# Substitutions in a nanobody directed at an XRE family regulator

The starting design was a 120-residue nanobody (VHH) modelled against an XRE family transcriptional regulator from Actinomycetes. All structures and binding effects described here were predicted by computation, not measured.

Target sequence: MTNHPAVEQVASEVRAAMARKRKTANDLASVLKMSPHTAGSRLNAKVPFNVVEIDVIARWLDVDPATLLPSMQALAPSSPAGAA

Starting design: QVQLVESGGGLVQPGGSLRLSCAASGFTLSDYLASWVRQAPGEGFEWVSSIFPSGRTADGDSAKGRFTTSRDDAKNTLYLQMSNLQPEDTGVYYCATIDGNGNVVQFQSWGQGTQVTVSS

Residues are numbered sequentially along each chain, not by an antibody scheme. The binder's L33, P53, I98 and V104 surrounded target V51, while its CDR3 glycines G100 and G102 hydrogen-bonded to the target backbone there. In CDR2, F52 lay against target I54, D55, P65 and L69, and S54 and R56 made polar contacts with target D55. Framework residues F45, W47, Y94 and W110 met the target's C-terminal stretch, from M72 to P80.

## Round 1: Y32R

Binder Y32, a CDR1 residue with no consistent target contact, became arginine. The design ranked far better, and Y32R was carried forward. The arginine also stayed clear of the target. Elsewhere, binder V104 gained contact with target V10, and binder W47 lost its hydrogen bond to target Q73. These changes did not explain so large a gain.

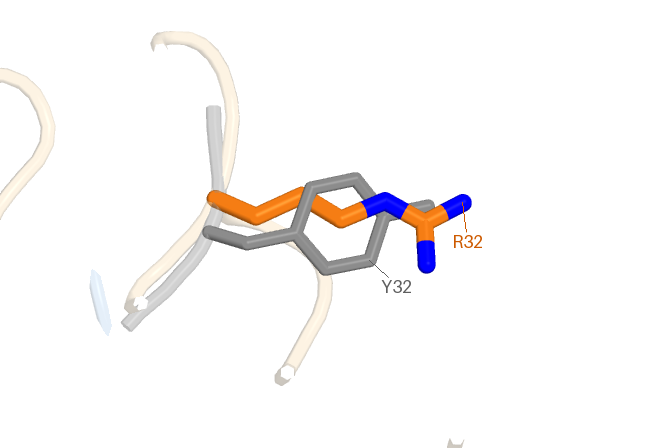
Close-up of Y32R, with the old side chain gray and the new one orange; target residues, blue in close-ups, are too distant to appear. Dashes in these pictures mark polar contacts in a single prediction; only those that persist from model to model count as bonds in the text.

## Round 2: G102Y

Tyrosine replaced binder G102, whose backbone hydrogen-bonded to that of target V51. The substitution was computed to be unfavorable and was dropped. The bond survived, but binder V104 came away from target V10 and I54, suggesting that the added side chain disturbed the seating of CDR3.

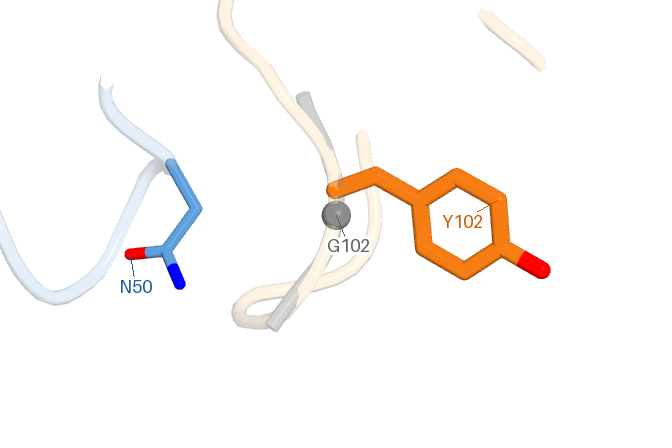
G102Y beside target N50.

## Round 3: G102R

The same glycine, bonded to target V51, was next changed to arginine. This ranked worse than the best design so far. The backbone bond again persisted while binder V104 lost target V10 and I54, and binder V105 also left target L75. Similar losses with such different side chains pointed to bulk rather than charge.

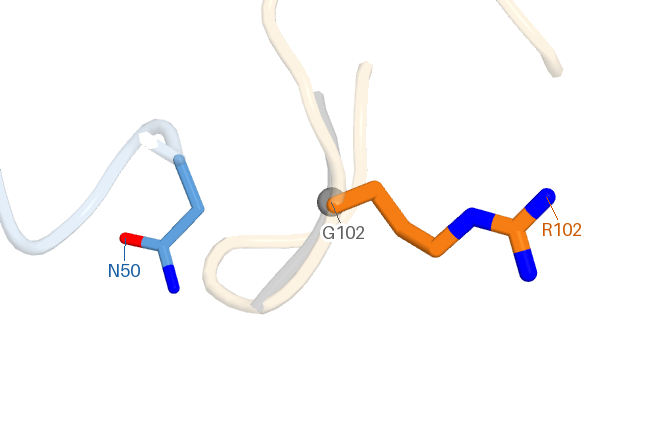
G102R with target N50.

## Round 4: P53D

Binder P53 in CDR2, which rested on target V51, became aspartate. The change was predicted to be severely damaging. D53 found no lasting partner, and binder S54 lost its backbone hydrogen bond to target D55. The substitution probably traded useful nonpolar packing for repulsion from that acidic target residue.

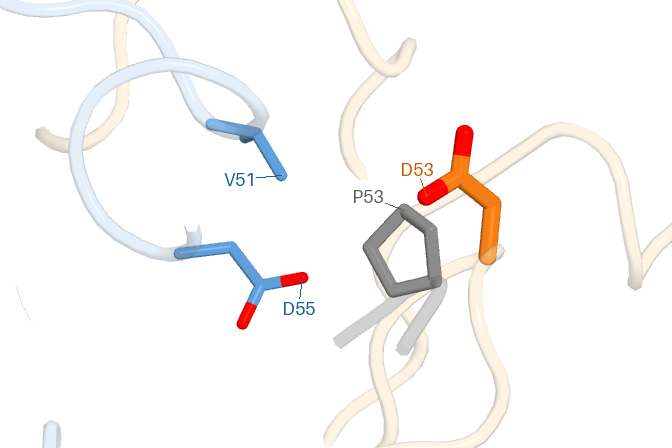
P53D with target V51 and D55.

## Round 5: N101Q

Binder N101 in CDR3, which only grazed target N50, was lengthened to glutamine. The design ranked worse. Q101 formed a hydrogen bond to target N50, but packing was lost between binder A58 and target P65 and between binder V104 and target V10. The new bond may have been worth less than that packing.

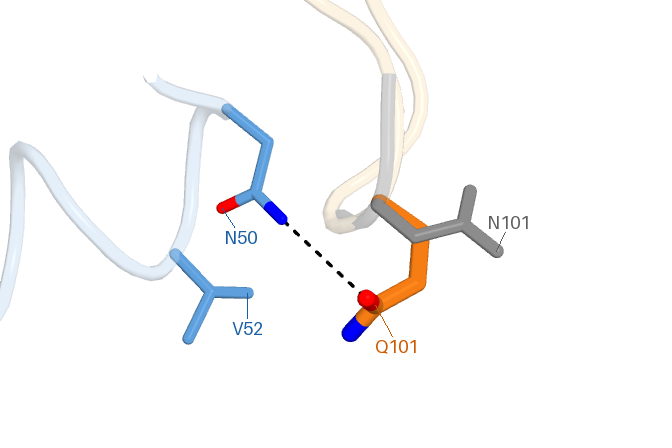
N101Q near target N50 and V52.

## Round 6: R56S

In the best design so far, binder R56 lay against target A58, R59 and P65. Replacing it with serine was computed to be unfavorable. S56 reached only P65, and binder A58 lost its own contact with that proline. Serine was perhaps too small and polar to cover this surface.

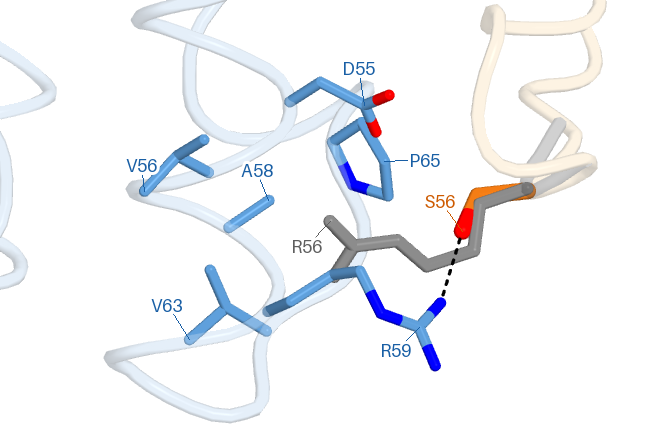
R56S with target D55, A58, R59 and P65.

## Round 7: R56F

Phenylalanine then replaced the same arginine beside target A58, R59 and P65. The result ranked far worse. F56 met target D64 and P65, the nanobody shifted on the target, and binder A58 again lost P65. The rigid ring likely could not fit the existing arrangement.

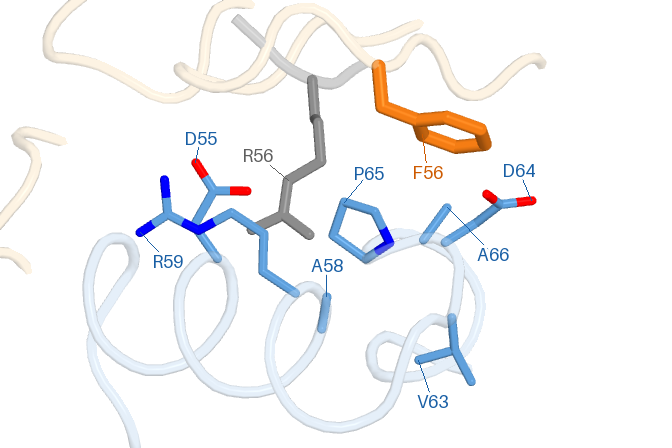
R56F with target A58, R59, D64 and P65.

## Round 8: G102I

Binder G102, the backbone partner of target V51, was changed to isoleucine. This was predicted to be damaging. I102 touched target F49, N50 and V51, but the backbone bond disappeared, the binder moved, and its F52 lost target I54. Every replacement tried here separated binder V104 from target V10, suggesting that the loop relied on glycine's small size or flexibility.

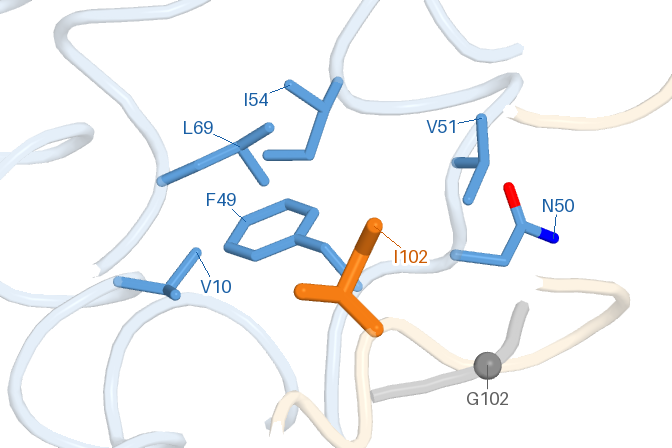
G102I, with the old binder laid onto the new pose, among target V10, F49, N50, V51, I54 and L69.

## Round 9: R56L

Leucine took the place of binder R56, which contacted target A58, R59 and P65. The design ranked better, and R56L was kept alongside Y32R. L56 retained P65, while binder S54 gained contact with target R59. Removing a positive charge near R59 may have helped, but serine and phenylalanine had done that too. A medium-sized aliphatic side chain therefore seemed the better fit against the proline ring.

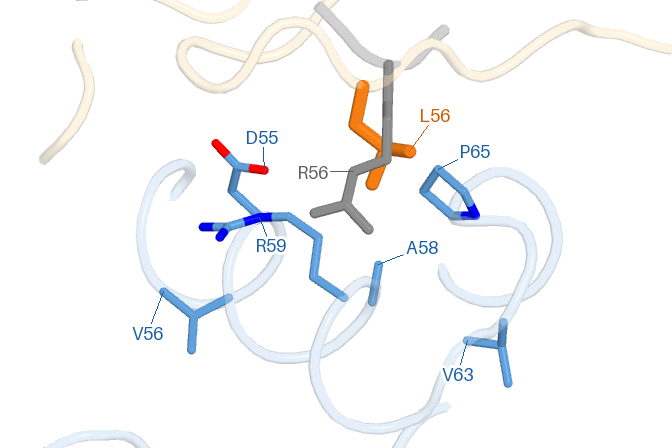
R56L with target D55, A58, R59 and P65.

## Round 10: V105L

Binder V105 in CDR3, which touched target A6 and L75, became leucine. The substitution was computed to be unfavorable. L105 kept L75 and exchanged A6 for target I54, while the backbone bonds from binder G102 to target V51 and from binder V104 to target F49 were lost. The longer side chain probably pushed CDR3 out of alignment.

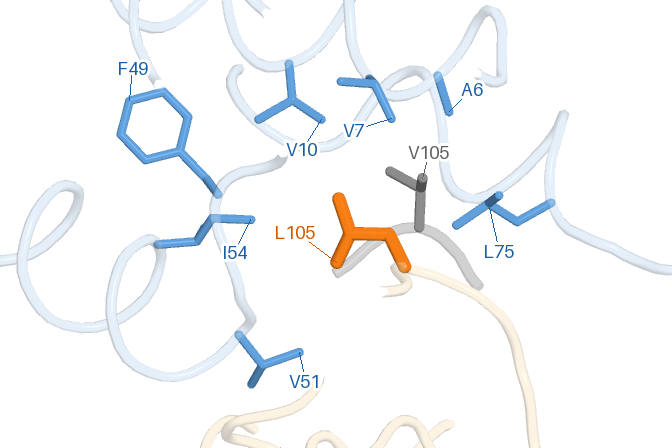
V105L among target A6, F49, V51, I54 and L75.

## Round 11: P53L

Leucine replaced binder P53, which sat against target V51. It ranked worse than the best design so far. L53 made a backbone hydrogen bond to target D55 but no longer contacted V51, and binder V104 lost its bond to target F49. Since aspartate had also given up V51, proline's compact shape appeared to matter beyond its nonpolar character.

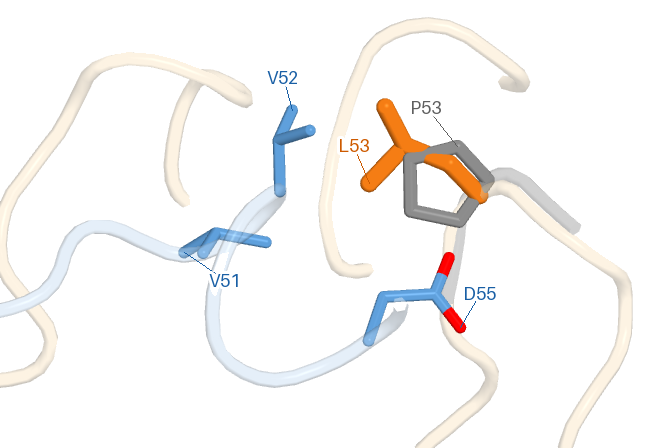
P53L with target V51, V52 and D55.

## Round 12: V104M

Binder V104 nestled among target V10, F49, V51, I54 and L69, with a backbone bond to F49. Methionine in its place was predicted to be tolerated, ranking about the same, and was not adopted. M104 kept the bond and the packing against V51 and L69, which may have been the essential part. New framework contacts, including binder F45 with target S79, might also have offset the losses.

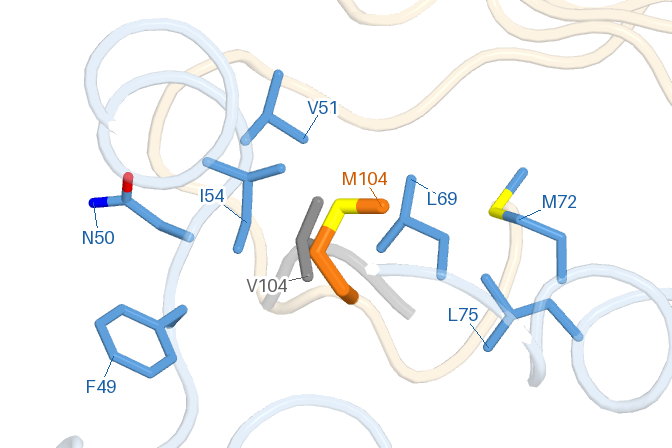
V104M among target F49, V51, I54 and L69.

## Round 13: D99V

Binder D99 in CDR3, in only marginal contact with target V51, became valine. The ranking was essentially unchanged, and aspartate stayed. V99 was just as peripheral, so the interface appeared to depend little on this side chain or its charge.

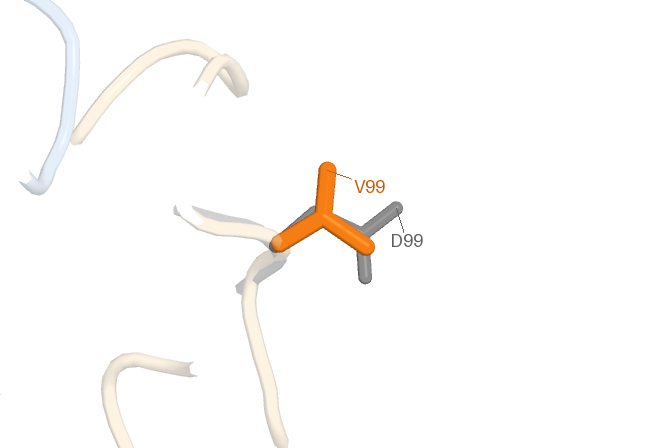
D99V, with no target residue near enough to be drawn.

## Round 14: L33Y

Tyrosine replaced binder L33, the CDR1 residue adjoining target V51. The design ranked worse. Y33 kept V51 and also reached target L69 and M72, so the contacts offered no clear explanation. Crowding, or a hydroxyl placed in nonpolar surroundings, was a possible cost.

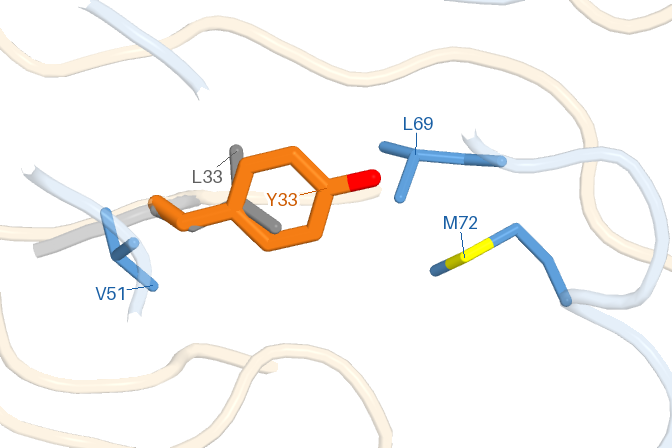
L33Y with target V51, L69 and M72.

## Round 15: F52M

Binder F52, which spanned target I54, D55, P65 and L69, was changed to methionine. This was predicted to be damaging. M52 lost L69 while keeping the rest, and binder P53 and L56 gained contacts with target D55 and R59, respectively. The flat aromatic ring probably filled this mostly hydrophobic patch better than a flexible chain.

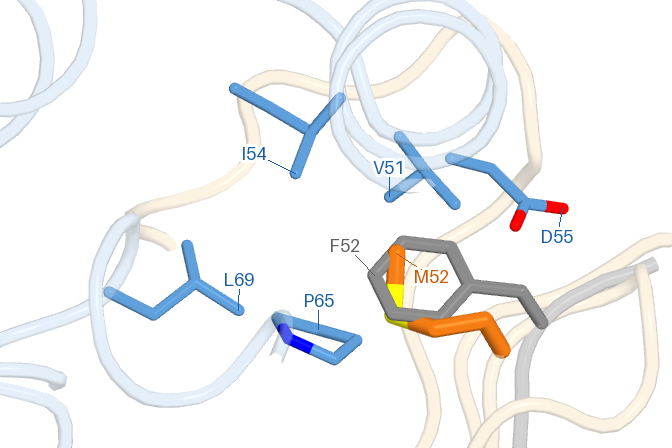
F52M with target I54, D55, P65 and L69.

## Round 16: N103S

Binder N103 in CDR3, which leaned on target P48, was shortened to serine. The substitution was computed to be favorable and was retained. S103 still touched P48, binder V104 gained a backbone hydrogen bond to target S71, and binder V105 reached target V7 and S71, although binder W110 lost target P77. The smaller residue may have let the rest of the loop settle closer.

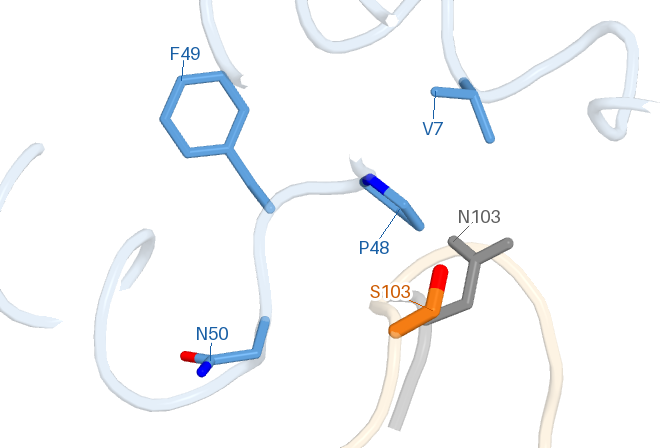
N103S with target V7, P48, F49 and N50.

## The design with Y32R, R56L and N103S

The best design overall combined Y32R, R56L and N103S. It ranked far better than the start, and its interface was predicted with confidence.

Final design: QVQLVESGGGLVQPGGSLRLSCAASGFTLSDRLASWVRQAPGEGFEWVSSIFPSGLTADGDSAKGRFTTSRDDAKNTLYLQMSNLQPEDTGVYYCATIDGNGSVVQFQSWGQGTQVTVSS

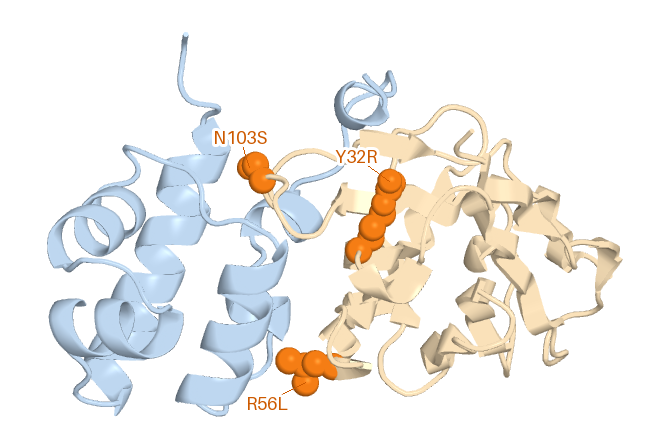
The final complex, with the target pale blue, the binder pale orange and the side chains changed by Y32R, R56L and N103S as orange spheres.

The predictions favored a binder that enclosed target V51 with aliphatic side chains (L33, P53, I98 and V104) and paired its CDR3 backbone, at G100, G102 and V104, with target F49, V51 and V52. In CDR2, they favored aromatic F52 over target I54 and L69, S54 hydrogen-bonded to target D55, and leucine at 56 against target P65. Serine was preferred at binder position 103, and arginine at 32 despite its lack of direct contact. Methionine at 104 and valine at 99 were tolerated without benefit.

The predictions argued against bulky residues at binder position 102, larger ones at 33, 101 or 105, and methionine at 52. They also disfavored replacing P53, especially with aspartate near target D55, and placing serine or, above all, phenylalanine at binder position 56. Added contacts were often not enough when existing packing or backbone bonds were lost.